Tuning a nanobody to the helical face of a Citrobacter Hpt domain

The surface that the nanobody covers is mostly helical, a mix of charged and nonpolar side chains edged by short loops. It belongs to an Hpt domain-containing protein from Citrobacter, of which the sequence here may be one domain. Every structure and every outcome described below is computed, and none is measured.

Target sequence: MPASANNLQHTLPVLDEIDAARAAYEYEKIKRLAHQLKSSCASMGMRSASRMCAALEQQPLADFSLREEVQLSLTEVEMWLAKENLSRLAEAEHQK

Starting nanobody: QVQLQESGGGLVQAGGSLRLSCAASGNISSIYEMGWYRQAPGKEREFVASIIRGRLTLYADSVKGRFTISRDNAKNTVYLQMNSLKPEDTAVYYCAVDLGFLSGFGGEPDYWGQGTQVTVSS

This is the structural model for those sequences.
């Protein structure tokens, strides 16, 4: 469910490819890349980003920033992971 | 936290049209995605259509070209215009809201309406 560093490393380059494909109006390439990113986001538990990718797949030239949405979702994942780490540290200090 | 009120269901003949409405109230500033699901008797609930961030639309394949989702930003209300209705569209239609990642980590919408019945007779 939560993202891993490996998944994040593979997700970010796809955003660059999508931006380039959109600037070049490569409709089929945008659809393929959005489909790929949709799956990656879903596997990381990033529902909002995954659903945005699905919408972009249906509307490749929609006037919307996928990069901002994915970056927001990654920030949310990082905040969630930080909360989990604090919880684990609190439990570890409670040794009884 | 978010209340959803659906309206517009009813009985209609095949080939006809209906328009569903869903108004959101409460703590609505964080709504990320708003849309519709449906459930026919004996089947699992399935996605129909949604609007993401009030702008980007998403449709199930089975309704593309027949259904149109739209939003009135001033009222936080979404509409589902259903044209060329078929008996297979008969179901209870549910409005649903997703607040985004931080409100709840999961694969399902965060809030659901009570549902409105749509019946399409042949």
């Amino acid at each position: 469910m939560p993202a891993s560093a490996n998944n994040l490393q593979h997700t970010l380059p796809v955003l660059d490819e999508i931006d380039a494909a959109r600037a070049a109006y490569e409709y089929e390439k945008i659809k393929r890349l959005a489909h790929q990113l949709k799956s990656s986001c879903a596997s990381m538990g990033m529902r909002s980003a995954s659903r945005m990718c699905a919408a972009l797949e249906q509307q490749p030239l929609a006037d919307f920033s996928l990069r901002e949405e994915v970056q927001l979702s990654l920030t949310e994942v990082e905040m969630w992971l930080a909360k989990e780490n604090l919880s684990r540290l609190a439990e570890a200090e409670h040794q009884k | 936290q978010v209340q959803l009120q659906e309206s517009g269901g009813g009985l209609v003949q095949a080939g006809g049209s209906l328009r569903l409405s869903c108004a959101a109230s409460g703590n609505i500033s964080s709504i990320y995605e708003m849309g519709w699901y449906r459930q026919a008797p004996g089947k699992e609930r399935e996605f129909v259509a949604s609007i993401i961030r009030g702008r980007l639309t998403l449709y199930a394949d089975s309704v593309k070209g027949r259904f149109t989702i739209s939003r009135d930003n001033a009222k936080n209300t979404v509409y589902l215009q259903m044209n060329s209705l078929k008996p297979e569209d008969t179901a209870v239609y549910y409005c649903a809201v997703d607040l985004g990642f931080l409100s709840g980590f999961g694969g399902e919408p965060d809030y659901w309406g009570q549902g409105t019945q749509v019946t399409v007779s042949s």

Numbering runs sequentially along each chain and follows no antibody scheme. All mutations are in the nanobody, and each trial is compared with the incumbent, the best design so far.

Trial 1 makes D98W and F105I in CDR3. Asp98 forms a salt bridge with the target's Arg47, and Phe105 rests on the target's Met1 and Gly45. Predicted affinity is lower, and the starting design stays. The variant has no reliable placement, so the cause is uncertain, but it gives up both a charge pair and a broad aromatic surface.

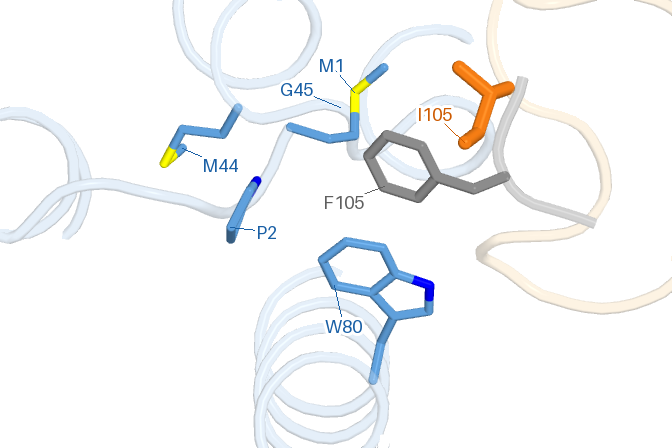
F105I near the target's Met1, Pro2, Met44, Gly45 and Trp80, with the old side chain gray, the new one orange and target residues blue. Each close-up shows one of several predicted models, with close polar atoms joined by dashes; the text follows the consensus of the predictions, so the two can differ.

Trial 2 combines S50D in CDR2 with G107E in CDR3. Ser50 grazes the target's Arg51, while the Gly107 backbone hydrogen-bonds to the target's Arg47. The pair is rejected, with lower predicted affinity. Asp50 does form a salt bridge with Arg51, but Glu107 loses the backbone bond and the nanobody's Tyr32 leaves the target's Glu69. The new charge pair apparently cannot offset these losses.

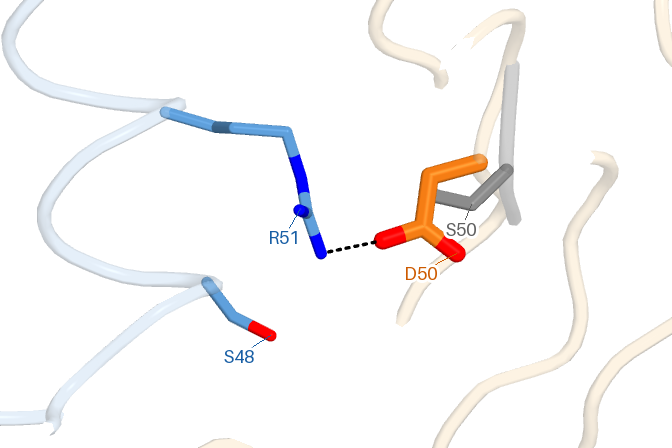
S50D beside the target's Ser48 and Arg51, with the old binder laid onto the new pose.

Trial 3 brings Y32F in CDR1 and S103G in CDR3. Tyr32 lies against the target's Ser48 and Glu69, hydrogen-bonding to the latter, and Ser103 has no lasting contact. Predicted affinity is higher, making this the incumbent. Phe32 sits on the target's Ser48, Arg51 and Met52, where a ring without a hydroxyl may fit better. Gly103 makes no stable contact but could help by freeing the loop.

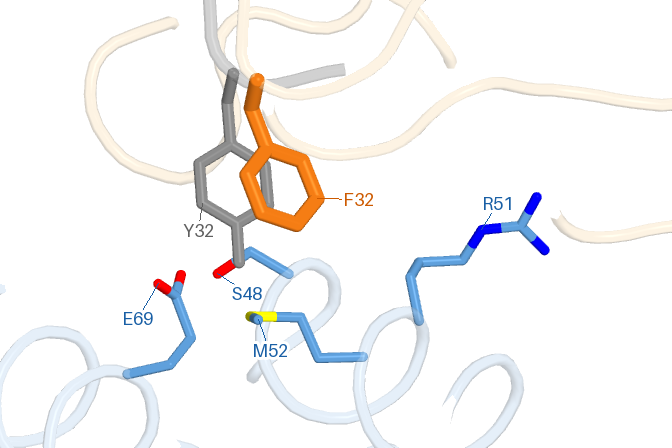
Y32F among the target's Ser48, Arg51, Met52 and Glu69.

Trial 4 changes CDR3 with L102G and G106V. In the incumbent, Leu102 has no consistent partner and Gly106 only brushes the target's Arg47. Both mutations are carried forward, as predicted affinity is higher. Val106 packs against the target's Ala42 and Arg47, and Gly102 skims its Gly45, Glu76, Val77 and Trp80. Backbone bonds to Arg47 now come from the nanobody's Phe101 and Glu108 instead of Gly107, suggesting that the loop settles differently.

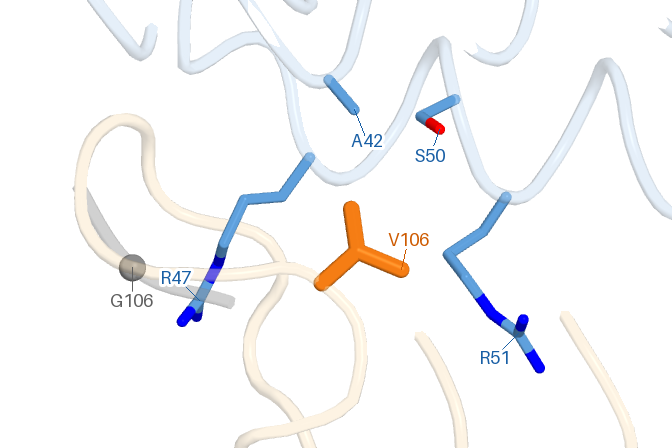
G106V with the target's Ala42, Arg47, Ser50 and Arg51, the old binder laid onto the new pose.

Trial 5 introduces L58F and Y59T in CDR2. Leu58 covers the target's Ala54 and Gln58, and the Tyr59 backbone bonds to that glutamine. Predicted affinity is about the same, so the incumbent stands. Phe58 reaches the target's Arg51, Ala55 and Gln58, whereas Thr59 loses the bond and the nanobody's Leu56 shifts off the target's Met52 and Ala55. Gains and losses may simply cancel.

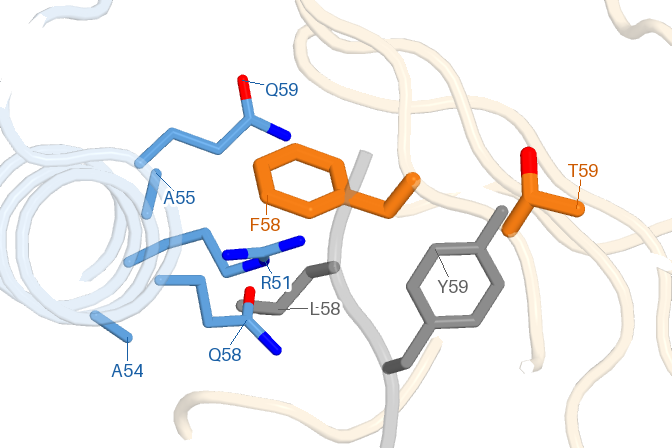
L58F and Y59T near the target's Arg51, Ala54, Ala55, Gln58 and Gln59.

Trial 6 makes G102M and G103V. Gly102 touches the target lightly, and the Gly103 backbone by now hydrogen-bonds to the target's Gly45 and Arg47. With predicted affinity far lower, neither is kept. Val103 packs on the target's Glu76 and Val77, but those backbone bonds vanish, as do the ones from the nanobody's Phe101 and Glu108. This turn probably needs glycine's small size and flexibility to approach closely.

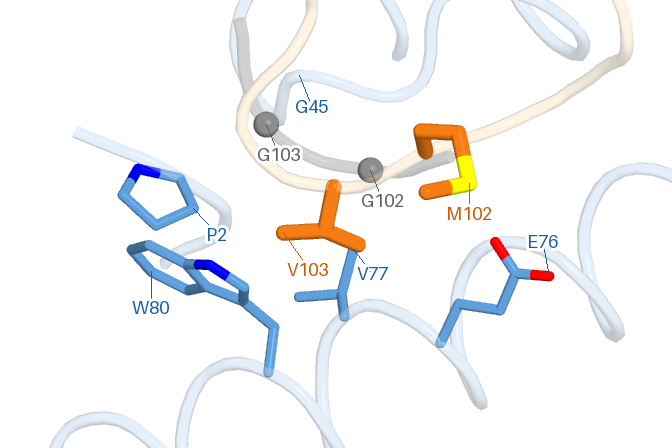
G102M and G103V by the target's Pro2, Gly45, Glu76, Val77 and Trp80.

Trial 7 pairs G102L with E108D. Gly102 skims the patch around the target's Trp80, and Glu108 bonds through its backbone to the target's Arg47. The incumbent holds, because predicted affinity is lower. Asp108 keeps the bond, while Leu102 finds no steady partner and the nanobody's Val106 leaves the target's Ala42. Bulk at position 102 is again a plausible cause.

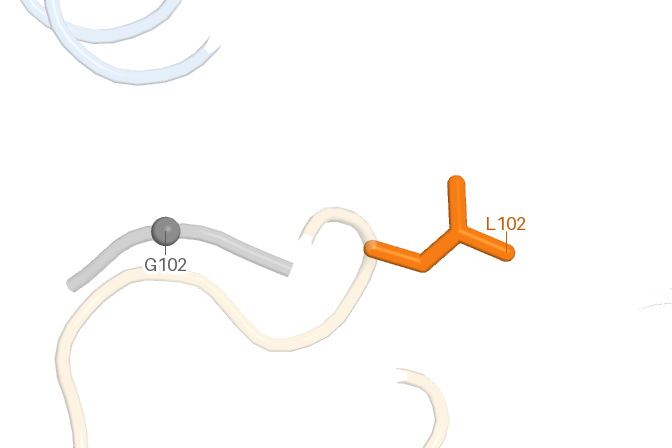
G102L, with the old binder laid onto the new pose and no target residue close enough to draw.

Trial 8 applies R53V and L56D to CDR2. Arg53 packs and forms a salt bridge with the target's Glu69, and Leu56 nestles among its Met52, Ala55 and Phe64. Predicted affinity is far lower, and the variant is dropped. No dependable pose emerges. Valine cannot pair with glutamate, and aspartate is costly to bury in a nonpolar patch, so either could be responsible.

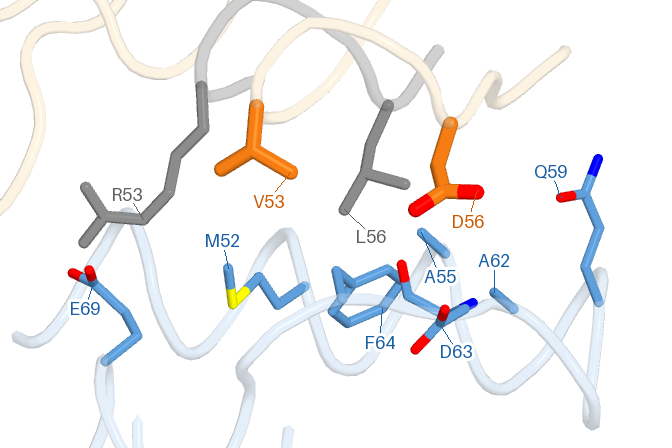
R53V and L56D with the target's Met52, Ala55, Phe64, Glu69 and neighbours.

Trial 9 alters CDR3 with L99V and G100S. Leu99 has no regular contact, and Gly100 grazes the target's Arg47, Ser48 and Glu76. Higher predicted affinity makes this variant the incumbent. Val99 makes no steady contact and Ser100 only brushes Glu76. The nanobody's Phe101, however, gains packing on the target's Thr75 and Glu76, and its backbone bond moves from Arg47 to Glu76. The benefit seems indirect, through the seating of this ring.

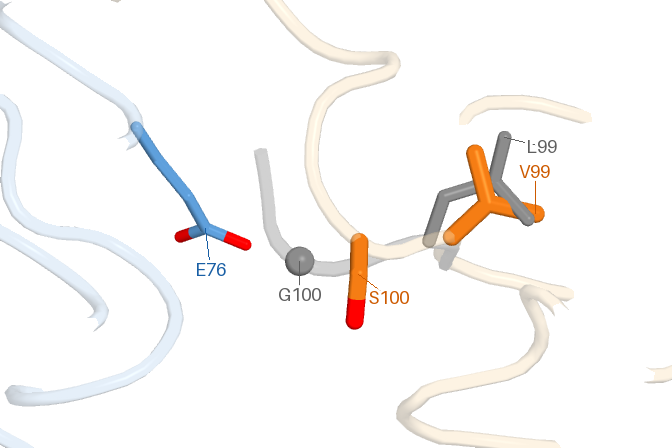
G100S and L99V near the target's Glu76, with the old binder laid onto the new pose.

Trial 10 makes F32Y and G104S. Phe32 lies on the target's Ser48, Arg51 and Met52, and CDR3's Gly104 just reaches its Trp80. The result is far lower predicted affinity, leaving the incumbent in place. Tyr32 hydrogen-bonds to the Ser48 backbone but no longer packs on Arg51, and Ser104 has no stable contact. The hydroxyl may displace the ring, or serine may constrain the loop.

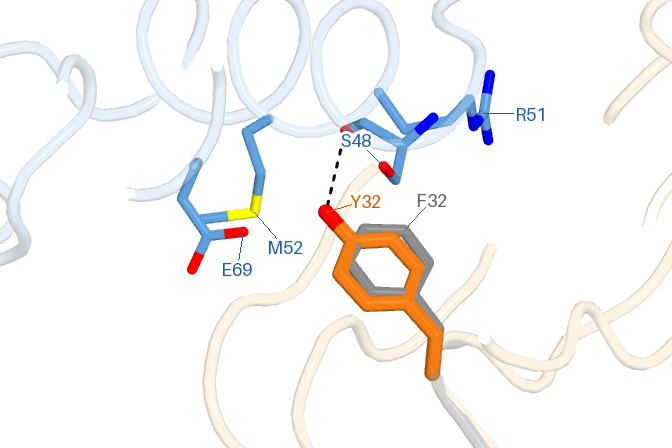
F32Y among the target's Ser48, Arg51, Met52 and Glu69.

Trial 11 joins F32Y to L58Y, replacing the ring on the target's Ser48, Arg51 and Met52 and the leucine on its Ala54 and Gln58. Predicted affinity is far lower, and both are discarded. The variant cannot be placed with confidence. Tyrosine at position 32 has now fared worse than phenylalanine in three comparisons, although always alongside another change.

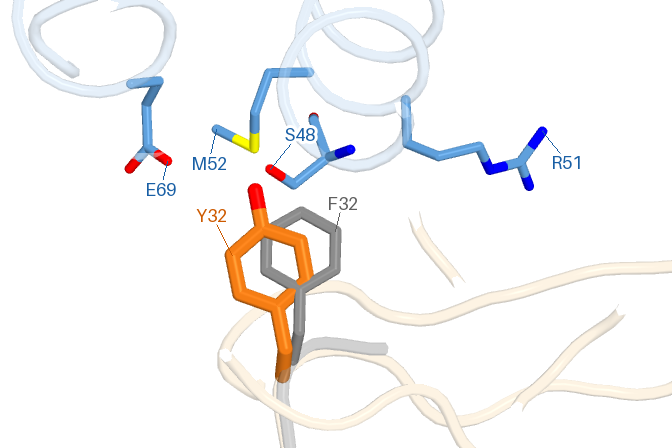
F32Y near the target's Ser48, Arg51, Met52 and Glu69, with the variant laid onto the earlier design's pose.

Trial 12 tests L56R and D98G. Leu56 occupies the target's Met52, Ala55 and Phe64 patch, and Asp98 pairs with its Arg47. The incumbent survives, the variant's predicted affinity being far lower. There is no trustworthy pose to inspect, but a charge at a nonpolar site and the removal of a salt bridge are both likely liabilities.

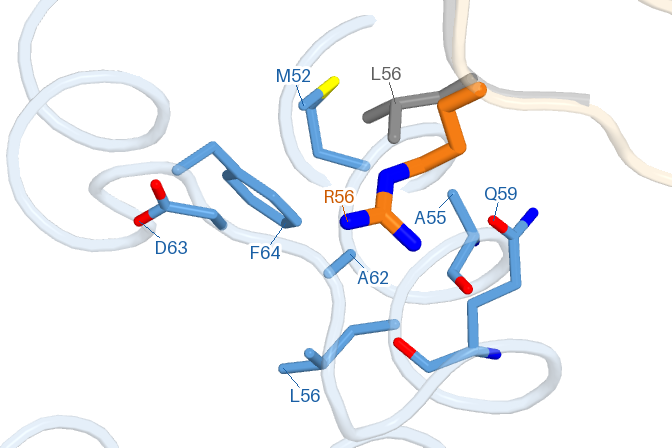
L56R by the target's Met52, Ala55, Phe64 and neighbours, with the variant laid onto the earlier design's pose.

Trial 13 makes S100N and D110E in CDR3. Ser100 brushes the target's Glu76, and Asp110 has no persistent contact. Predicted affinity is essentially unchanged, and the pair is not adopted. Asn100 hydrogen-bonds to Glu76, the nanobody's Phe101 adds the target's Leu72, and Glu110 remains unengaged. The new bond may be worth little because it replaces bonds to water.

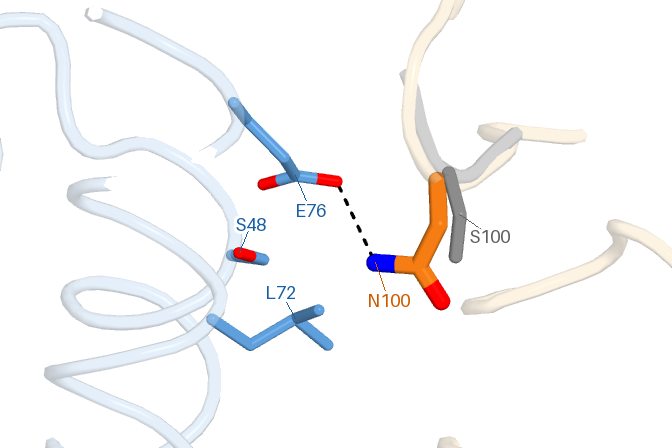
S100N with the target's Ser48, Leu72 and Glu76.

Trial 14 puts I52Y and L56T into CDR2. Ile52 leans on the target's Arg51, and Leu56 on its Met52, Ala55 and Phe64. Far lower predicted affinity rules the pair out, and no convincing pose is found. Tyrosine may crowd Arg51, while threonine is probably too short and polar to stand in for leucine.

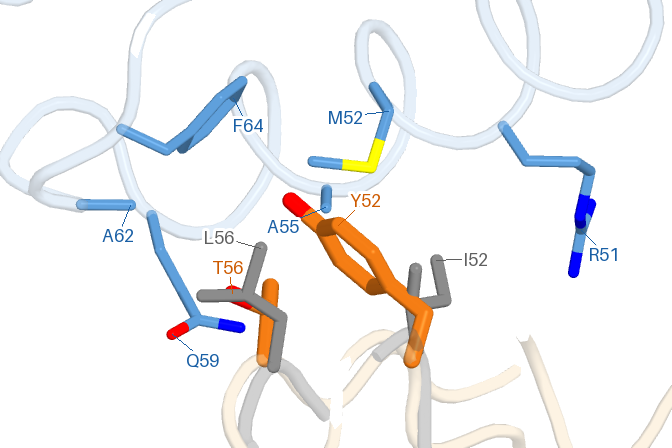
I52Y and L56T near the target's Arg51, Met52, Ala55 and Phe64, with the variant laid onto the earlier design's pose.

Trial 15 combines S50D with V106A. Ser50 lightly touches the target's Arg51, and Val106 by now only grazes its Arg47. Predicted affinity is far lower, so nothing is carried forward. Asp50 again bridges to Arg51, Ala106 still grazes Arg47, and the nanobody's Phe105 loses the target's Pro2. These small shifts do not explain so large a drop, though a second acid may be unwelcome where the nanobody's Glu33 already pairs with Arg51.

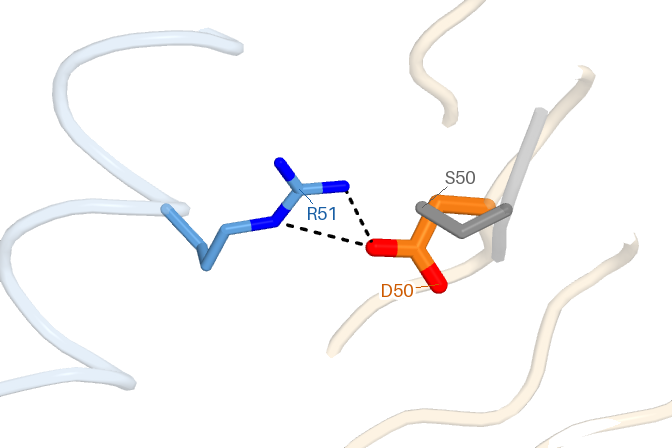
S50D beside the target's Arg51.

Trial 16 makes R53Q and L58F. Arg53 holds the salt bridge to the target's Glu69, and Leu58 rests on its Ala54 and Gln58. Here predicted affinity is far lower, with no reliable pose, and the incumbent is retained. Since Phe58 was tolerated in trial 5, suspicion falls on the lost positive charge, although the surrounding sequence differs.

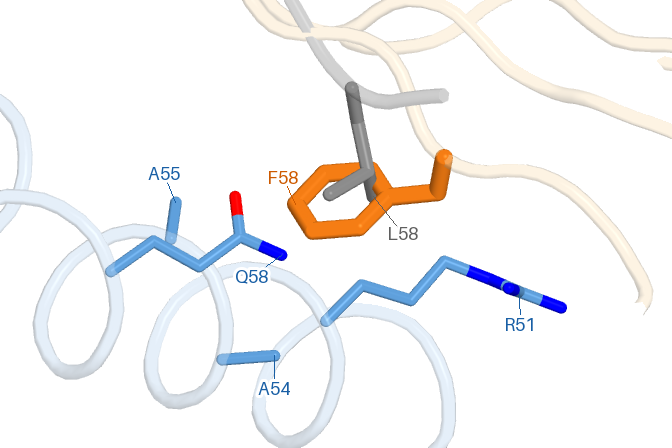
L58F near the target's Arg51, Ala54, Ala55 and Gln58.

The best design is therefore that of trial 9, carrying Y32F, L99V, G100S, L102G, S103G and G106V. Its interface is confidently modelled, and its predicted affinity is far higher than that of the start.

Final nanobody: QVQLQESGGGLVQAGGSLRLSCAASGNISSIFEMGWYRQAPGKEREFVASIIRGRLTLYADSVKGRFTISRDNAKNTVYLQMNSLKPEDTAVYYCAVDVSFGGGFVGEPDYWGQGTQVTVSS

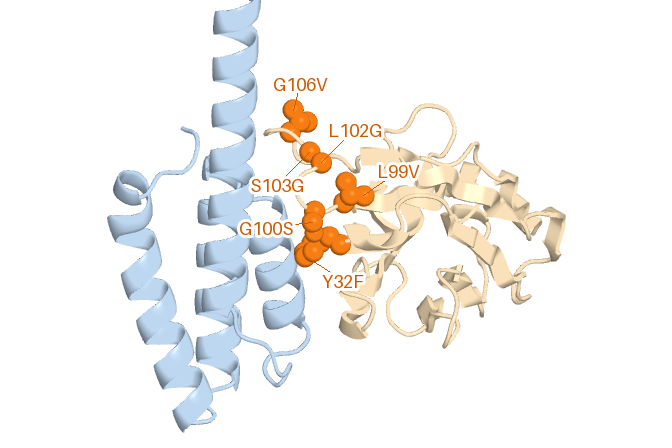
The whole final complex, with the target pale blue, the nanobody pale orange and side chains that differ from the start as orange spheres.

The predictions favor a binder that answers three target charges, with Asp98 against Arg47, Glu33 against Arg51 and Arg53 against Glu69. Nonpolar side chains carry much of the rest: Phe32 on the target's Ser48, Arg51 and Met52, Ile52 on its Arg51, Leu56 on its Met52, Ala55 and Phe64, and Leu58 on its Ala54 and Gln58. Backbone bonds from the binder's Thr57 and Tyr59 reach the target's Gln59 and Gln58. In CDR3, the favored arrangement has glycines at 102 to 104 between two rings, Phe101 on the target's Thr75, Glu76 and Met79, and Phe105 on its amino terminus, Gly45, Val77 and Trp80.

Because mutations always came in pairs, each single preference is an inference. Taken together, the predictions argue against losing the salt bridges at binder positions 53 and 98, a polar or charged residue at 56, tyrosine at 32, aspartate at 50, and larger side chains in the glycine turn.